# Mutating an antibody against a Schaedlerella helix-turn-helix protein

An arginine projected from one of the target's helices into a cluster of aromatic and charged antibody side chains. It belonged to a helix-turn-helix domain-containing protein from Schaedlerella, and the binder was an antibody Fv. All structures and binding effects described here were computed, and none was observed experimentally.

Target sequence: MQALIRKAEMDYCRSVRTLSRTNSRNTLVKRCKNMVYQQLHSRITSKDLAEQLEVSQSYLSRLFVREEGMKLTNYIAHVKIEAAKKKLLYTRDSYEEIAYALGFSTQSHFGQVFKKYAGMTPGQYQKLYRN

Starting heavy and light chains: VH: QVQLQQSGADLVRPGASVKLSCTASGFTVANRDIHWVKQRPEQGLEWIGRIFLQFDDIKYAPKFQDKATLTADTSSNTAYLQLSSLTSEDTAVYYCGRGHIIKSWGQGTTLTVSS VL: DIVMTQSQKLMSTSVGDRVSITCKASQIIEEELAWYQQKPGQSPKPLIYLATSRYTGVPDRFTGSGSGTDFTLTINNVQSDDLADYFCLQFYDDVRTFGAGTKLELK

Backbone model:
């Protein structure tokens, strides 16, 4: 992880030019990412995002992989789990409250997705990092 | 029914400014790309820029960076193109268009700049 | 800026012919190209998006092909109603650019 952060910093000038070209060519992807953050607390699907952006779902999905190197569905989950981590550390919300607040249908599903992306359960994460 | 209704033809003097309007119906102007396109007589189409008001995301073609200002007003559901320091080169039909790939087009506004 | 070149400014044809209108990009734009039809006194009408996909209501005698830098709009069995100007548009870059257009007229 430190090496990845360092690589990003080393490539900053070149990466800014590359990211600017990518961002210039991929306003749709940048807008899609902003929409994910703005709609974080609701159920978000790639279909819904494609409809809001007035493009086909297949085009949006292909473009997102091209520019970000990951599937849009995985990106949505990742953003939600990062928000869940903050709620686990800085609020008194129950796991069910967190799941509902982030648009998961059940606490069980939330726990499965959390473990997949964080590498541990919400309870394990809270115990490890909460002061 | 998606529609873009543009303001009527306008005749203005060189050196003035003008503000052309594009009123949306069937959708909210603030959460869609609204593009502006210039077409001089017997000539092709030139992309001026686009606005996505919801994210304060405005982009101009380099040629129009100092000529055009794009705005939109949510309460009237209207997008605007302001053109400054008008010259005869600004005489054209101006279109607004909606969508990432411009799909819905307004009917156009004829602007004539004449002394 | 990405330059879109339509090398044919004017094409003469007859009803029933097959016509191919070309558009070349100054760099690779993959399939992010659209085609428009414009008749005198009218706004542009969308025909094709993503190089090959027809919009609803566009006759299937209009076909788009190509990817990368070289694109073609083909009109099979040209009708008198097809006499118009045709423009390509790239949306690969946030700064959109149009081709200069190709006018289709009867011989």
């Amino acid at each position: 992880m430190q090496a990845l952060i360092r690589k990003a910093e080393m490539d900053y000038c070149r990466s800014v030019r590359t990211l600017s070209r990518t961002n210039s060519r991929n306003t749709l992807v940048k807008r899609c990412k902003n929409m994910v953050y703005q709609q974080l607390h609701s159920r978000i699907t790639s279909k819904d995002l494609a409809e809001q952006l007035e493009v086909s779902q297949s085009y949006l999905s292909r473009l997102f992989v091209r520019e970000e190197g990951m599937k849009l569905t995985n990106y949505i989950a990742h953003v939600k789990i990062e928000a869940a981590k903050k709620k686990l550390l800085y609020t008194r919300d129950s796991y069910e409250e967190i799941a509902y607040a982030l648009g998961f249908s059940t606490q069980s599903h939330f726990g499965q997705v959390f473990k997949k992306y964080a590498g541990m359960t919400p309870g394990q994460y809270q115990k490890l990092y909460r002061n | 029914q998606v529609q873009l209704q543009q303001s009527g033809a306008d005749l203005v003097r060189p050196g003035a400014s003008v503000k052309l309007s594009c009123t949306a119906s069937g959708f909210t102007v603030a959460n869609r790309d609204i593009h502006w396109v210039k077409q001089r007589p017997e000539q092709g189409l030139e992309w001026i820029g686009r606005i996505f008001l919801q994210f304060d995301d405005i982009k101009y073609a380099p040629k129009f960076q100092d000529k055009a200002t794009l705005t939109a007003d949510t309460s009237s559901n209207t997008a605007y193109l302001q053109l400054s320091s008008l010259t005869s080169e600004d005489t054209a039909v101006y279109y607004c268009g909606r969508g990432h790939i411009i799909k819905s087009w307004g009917q156009g506004t004829t602007l004539t700049v004449s002394s | 800026d990405i330059v879109m070149t339509q090398s044919q400014k004017l094409m003469s044809t007859s009803v029933g012919d097959r016509v191919s209108i070309t558009c070349k990009a100054s760099q690779i734009i993959e399939e992010e190209l659209a085609w428009y039809q414009q008749k005198p006194g009218q706004s542009p009408k969308p025909l094709i998006y993503l190089a090959t996909s027809r919009y609803t209501g566009v006759p299937d005698r209009f076909t788009g092909s190509g990817s990368g830098t070289d694109f073609t709009l083909t009109i099979n069995n040209v009708q008198s109603d097809d006499l118009a100007d045709y423009f390509c548009l790239q949306f690969y870059d946030d700064v959109r650019t149009f081709g200069a257009g190709t006018k289709l007229e009867l011989k």

Numbering runs sequentially along each chain. The arginine, target Arg31, formed salt bridges with heavy Asp33 and Asp57 and lay against heavy Phe52 and Phe55. Heavy Arg32 and Arg98 paired with target Glu54, while light Glu30, Glu31 and Glu32 faced target Tyr59, Arg62 and Arg66. Each mutant was made from the template, meaning the best design so far, and compared with it.

## 1. Light Asp94Gly

When light Asp94Gly went into the binder, predicted affinity fell sharply. The aspartate, in CDR-L3, had hydrogen-bonded to target Thr27, and the mutant could not be placed reliably on the target. Glycine has no side chain and makes a backbone more flexible, so it may have both removed an anchor and loosened the loop.

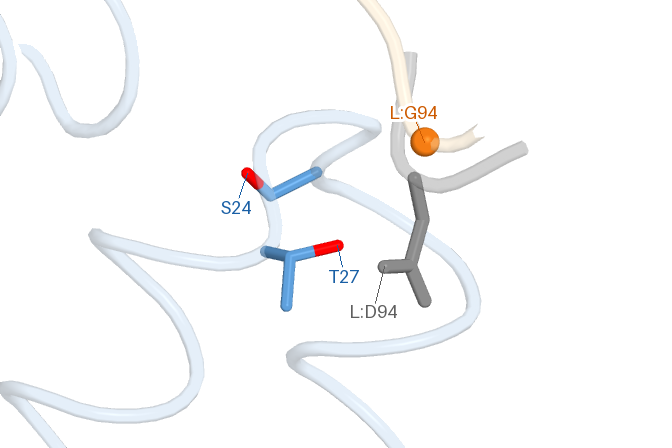
Light Asp94Gly near target Ser24 and Thr27, with the old side chain in gray, the new in orange and target residues in blue. Here and below, any dashes link polar atoms that lie close in one sampled model; the text follows the consensus of the predictions, so the two can differ.

## 2. Heavy Phe52Lys

With heavy Phe52Lys in place, the binder was predicted to fall far short of the template. The CDR-H2 phenylalanine had rested against target Arg31, and no dependable binding position emerged without it. An aromatic face suits arginine's flat, charged group, whereas lysine probably brought repulsion.

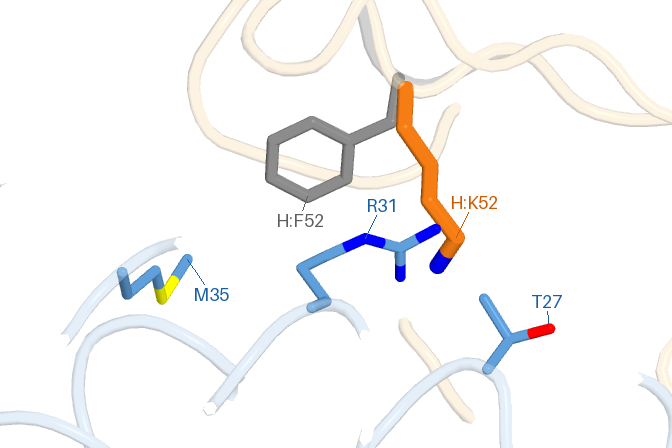
Heavy Phe52Lys laid onto the template's pose, with target Thr27, Arg31 and Met35.

## 3. Heavy Arg32Lys, Phe52Leu and His100Tyr; light Tyr92Gly

Heavy Arg32Lys, Phe52Leu and His100Tyr, together with light Tyr92Gly, left the modelled hold on the target much looser. In the template, heavy Arg32 had paired with target Glu54, heavy Phe52 had met target Arg31, and heavy His100 had touched target Leu28 and Val55. Light Tyr92 had packed against and hydrogen-bonded to target Arg25. The mutant's placement was uncertain, and no single mutation could be blamed.

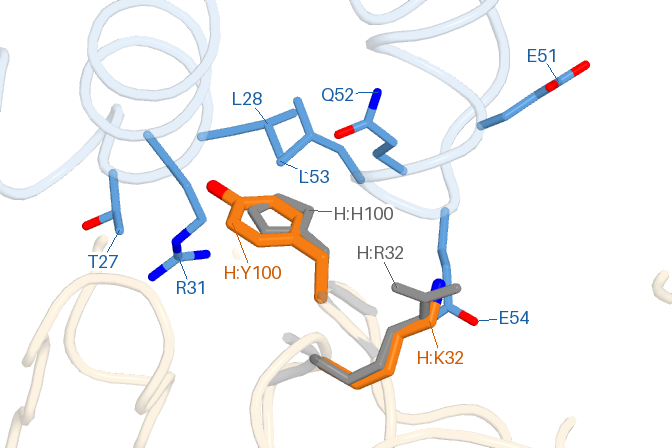
Heavy His100Tyr and Arg32Lys laid onto the template's pose, with target residues including Leu28, Arg31 and Glu54.

## 4. Heavy Phe52Tyr and Lys103Phe; light Ser53Lys and Tyr92Thr

When heavy Phe52Tyr and Lys103Phe were introduced with light Ser53Lys and Tyr92Thr, predicted affinity rose greatly. Heavy Tyr52 kept a ring against target Arg31. In CDR-H3, heavy Phe103 packed against target Glu54, where the lysine had made no lasting contact. Light position 53 had no steady partner before or after.

Light Thr92 gave up the tyrosine's contacts with target Arg25 but formed backbone hydrogen bonds with target Ser24, and the light Asp94 backbone bonded to that of target Thr22. A closer fit of CDR-L3 may have helped, though the credit could not be divided. All four mutations entered the template.

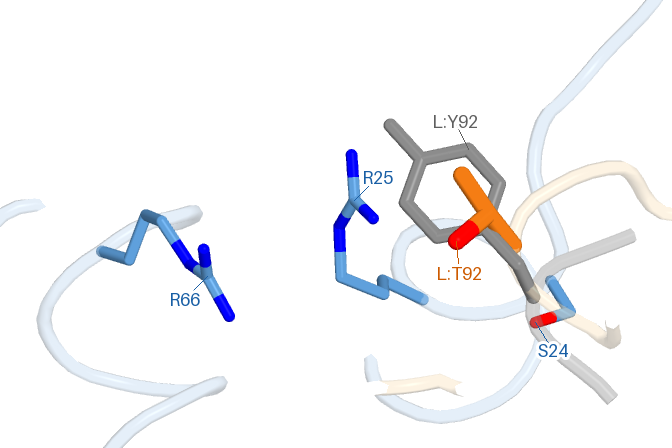
Light Tyr92Thr with target Ser24, Arg25 and Arg66.

## 5. Heavy Arg50Asp; light Glu31Met

With heavy Arg50Asp and light Glu31Met, the binder underperformed the template in the prediction. The heavy mutation replaced a positive charge near target Arg31 with a salt bridge, but the light mutation reduced a salt bridge with target Arg62 to a glancing touch.

Elsewhere, heavy Lys59 gained packing against target Thr27, and light Glu30 against target Arg66. Heavy His100 lost target Ser24, and light Glu32 lost its packing and salt bridge with target Arg25. The losses apparently outweighed the gains, although neither mutation was tested alone.

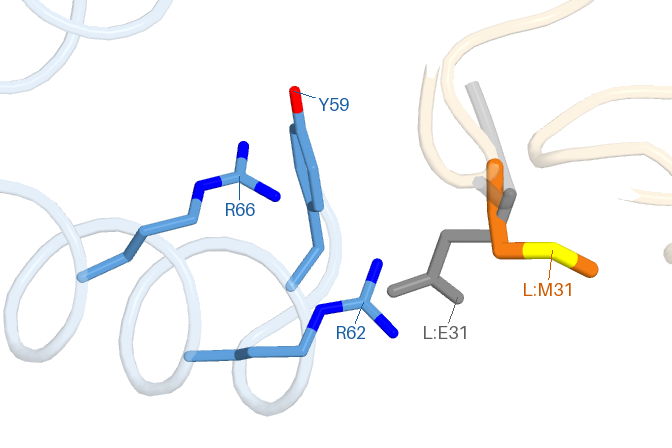
Light Glu31Met with target Tyr59, Arg62 and Arg66.

## 6. Light Glu30Pro

Light Glu30Pro left the computed hold looser than the template's. Proline packed against target Arg66 but could not replace the glutamate's salt bridge. Again, light Glu32 parted from target Arg25 and heavy His100 from target Ser24. This basic patch seemed to prefer an acid, and proline's rigidity may also have disturbed CDR-L1.

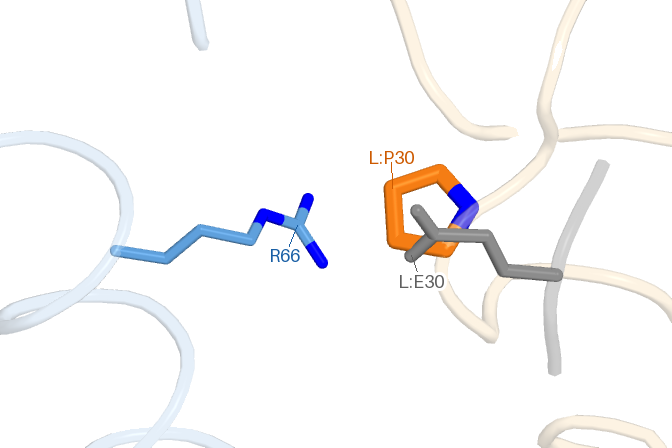
Light Glu30Pro with target Arg66.

## 7. Heavy Asp33Tyr

When heavy Asp33Tyr was introduced, expected affinity dropped steeply. The CDR-H1 aspartate had formed a salt bridge with target Arg31, whereas tyrosine only grazed that residue and target Thr27. Heavy Arg50 was no longer close to the target arginine, and light Glu32 stopped packing against target Tyr59. Relief from a like charge evidently did not make up for these losses.

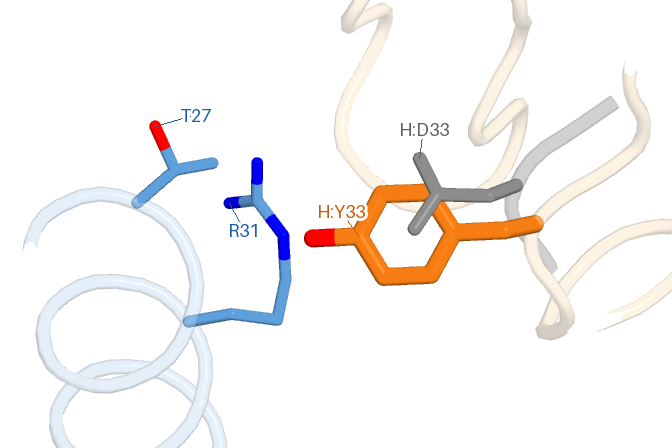
Heavy Asp33Tyr with target Thr27 and Arg31.

## 8. Heavy His100Phe

With heavy His100Phe in place, the binder was predicted to outperform the template. Both rings packed against target Ser24, Leu28 and Val55, so the contacts alone did not explain the gain. The less polar phenylalanine probably suited leucine and valine better and cost less to remove from water. This mutant became the template.

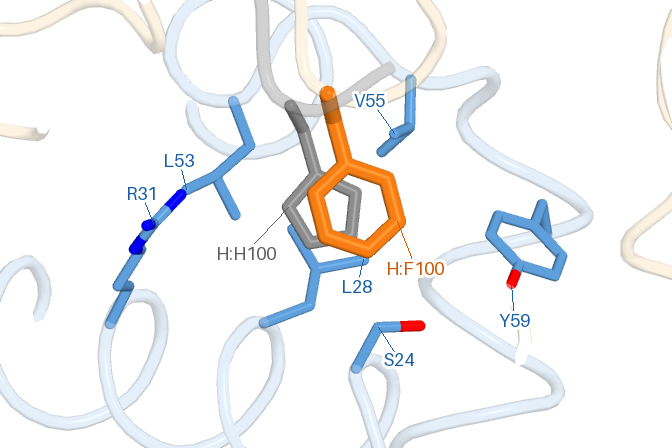
Heavy His100Phe with target residues including Ser24, Leu28 and Val55.

## 9. Heavy Arg32Tyr and Tyr52Arg

Heavy Arg32Tyr and Tyr52Arg left the predicted hold far weaker. The first removed a charged partner of target Glu54, and the second put a positive charge where a ring had met target Arg31. No trustworthy arrangement of the complex was found. Either could have been responsible, though the second echoed the lysine in mutant 2.

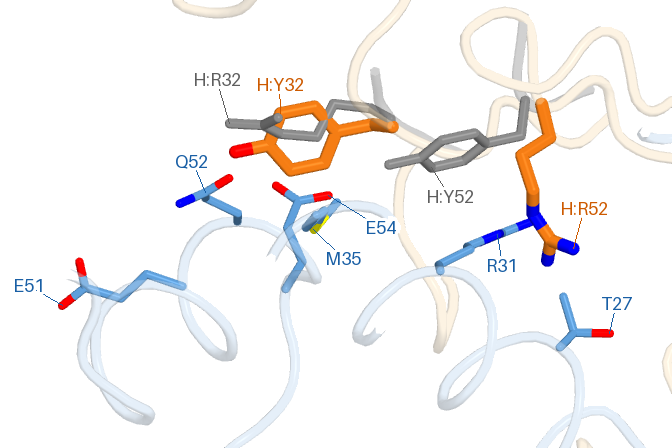
Heavy Tyr52Arg and Arg32Tyr laid onto the template's pose, with target residues including Arg31 and Glu54.

## 10. Heavy Tyr52Met; light Arg96Ser

When heavy Tyr52Met and light Arg96Ser went in together, computed affinity fell a long way. Heavy Tyr52 had lain against target Arg31, while light Arg96 had only brushed target Ser24. The mutant's position was unresolved. Losing the ring was a plausible cause, but the light arginine might also have supported the antibody's own loops.

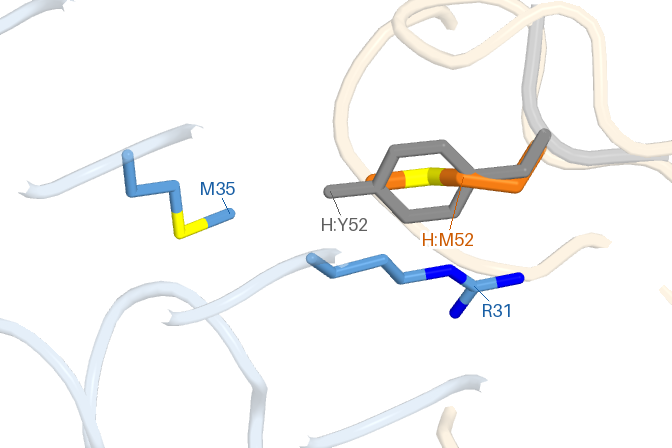
Heavy Tyr52Met laid onto the template's pose, with target Arg31 and Met35.

## 11. Light Phe91Tyr, Thr92Ser, Asp93Gly and Asp94Phe

With light Phe91Tyr, Thr92Ser, Asp93Gly and Asp94Phe, the modelled binder trailed the template widely. Light Phe91 and Thr92 had made backbone hydrogen bonds with target Ser24, and light Asp93 had skimmed target Thr22 and Ser24. Light Asp94 had bonded to target Thr22 and Thr27. The mutant could not be positioned with confidence, perhaps because backbone bonds depend on a loop shape that these mutations altered.

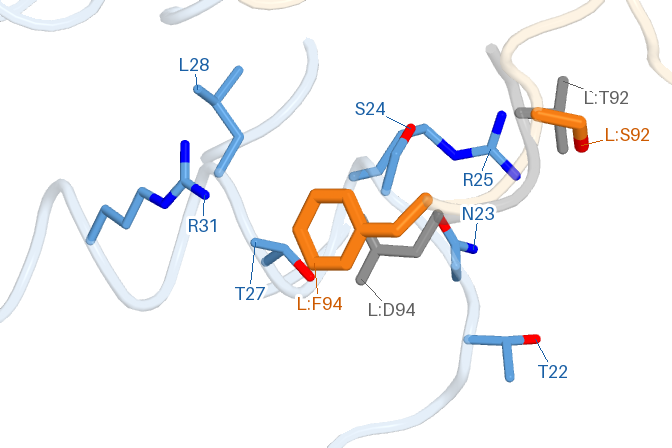
Light Asp94Phe and Thr92Ser laid onto the template's pose, with target residues including Thr22, Ser24 and Thr27.

## 12. Heavy Arg50Phe, Gln54Ser and Gly99Asn; light Thr92Asn

Heavy Arg50Phe, Gln54Ser and Gly99Asn, plus light Thr92Asn, left the expected hold much looser. Heavy Arg50 had sat near target Arg31, heavy Gln54 had hydrogen-bonded to target Gln38, and heavy Gly99 had lightly touched target Glu54. Light Thr92 had bonded to target Ser24. No reliable complex emerged. Serine may have been too short, or asparagine too bulky for the glycine's place, but the cause stayed open.

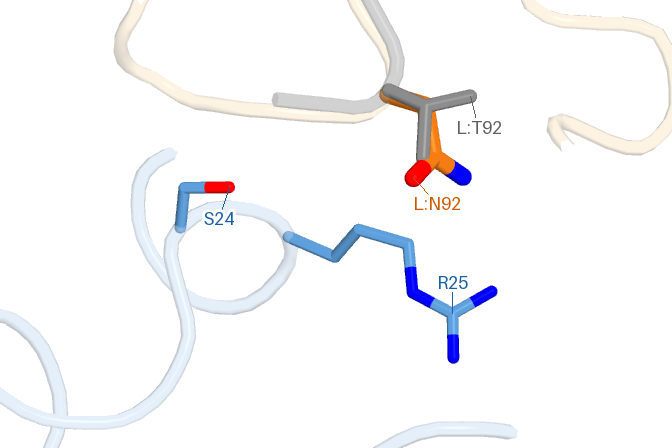
Light Thr92Asn with target Ser24 and Arg25.

## 13. Heavy Asp56Gly; light Thr92Leu

When heavy Asp56Gly and light Thr92Leu were introduced, predicted affinity rose. Light Leu92 preserved the backbone bonds with target Ser24 and added packing against target Arg25, whose hydrocarbon stem can suit a nonpolar neighbor. Heavy position 56 made no lasting contact in either form, though glycine might have eased a turn in CDR-H2. Their effects were not separated, and both were carried forward.

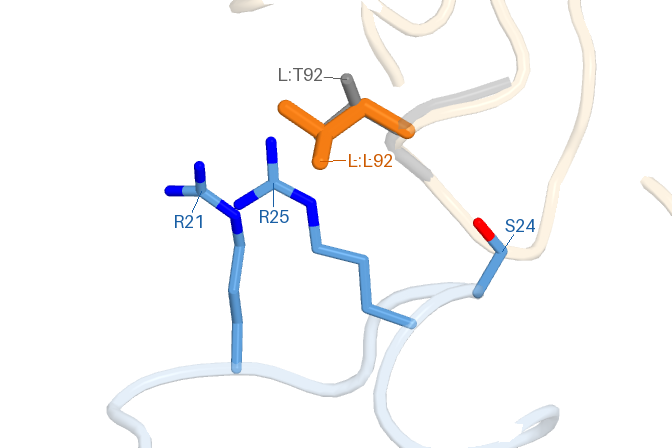
Light Thr92Leu with target Arg21, Ser24 and Arg25.

## 14. Heavy Asp57Tyr

With heavy Asp57Tyr in place, the binder was predicted to do far worse than the template. Tyrosine packed against target Arg31 and hydrogen-bonded to target Asn34, but the aspartate's salt bridge disappeared, as did heavy Phe55's packing against that arginine. As at heavy position 33, a ring seemed a poor substitute for a charge.

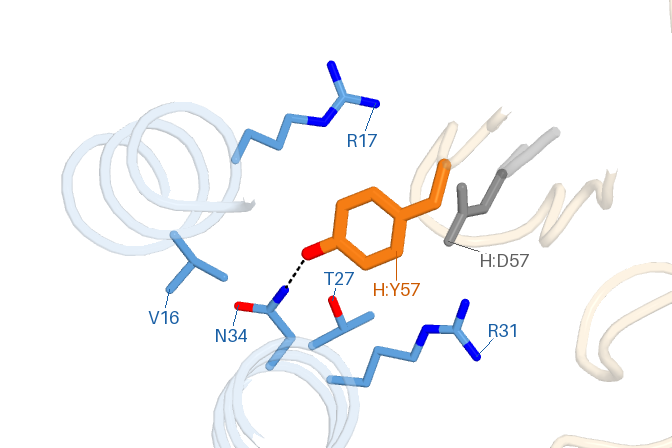
Heavy Asp57Tyr with target residues including Arg31 and Asn34.

## The final design

Mutant 13 was the best overall, predicted to bind far better than the start and modelled with a confident interface. It carried heavy Phe52Tyr, Asp56Gly, His100Phe and Lys103Phe, with light Ser53Lys and Tyr92Leu.

Final sequences: VH: QVQLQQSGADLVRPGASVKLSCTASGFTVANRDIHWVKQRPEQGLEWIGRIYLQFGDIKYAPKFQDKATLTADTSSNTAYLQLSSLTSEDTAVYYCGRGFIIFSWGQGTTLTVSS VL: DIVMTQSQKLMSTSVGDRVSITCKASQIIEEELAWYQQKPGQSPKPLIYLATKRYTGVPDRFTGSGSGTDFTLTINNVQSDDLADYFCLQFLDDVRTFGAGTKLELK

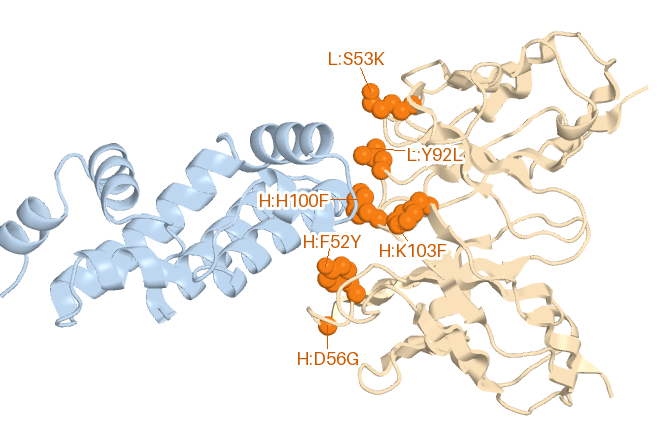
The final complex, with the target in pale blue, the binder in pale orange and side chains that differ from the start as orange spheres.

## What the target wanted

Around target Arg31, the predictions favored acids at heavy 33 and 57 and an aromatic ring at heavy 52. Target Leu28 and Val55 suited a nonpolar ring at heavy 100. On the light chain, the favored designs offered glutamates at 30 to 32 to target Arg25, Tyr59, Arg62 and Arg66, leucine at 92 with its backbone bonded to target Ser24, and aspartate at 94 for target Thr27.

The best design also kept heavy Gln54 and Phe55 near target Gln38, and set heavy Arg32, Arg98 and Phe103 against target Glu54, though none was tested alone. The predictions disfavored a positive charge at heavy 52, wholesale changes to CDR-L3, and giving up an acid that paired with a target arginine, even in exchange for new packing.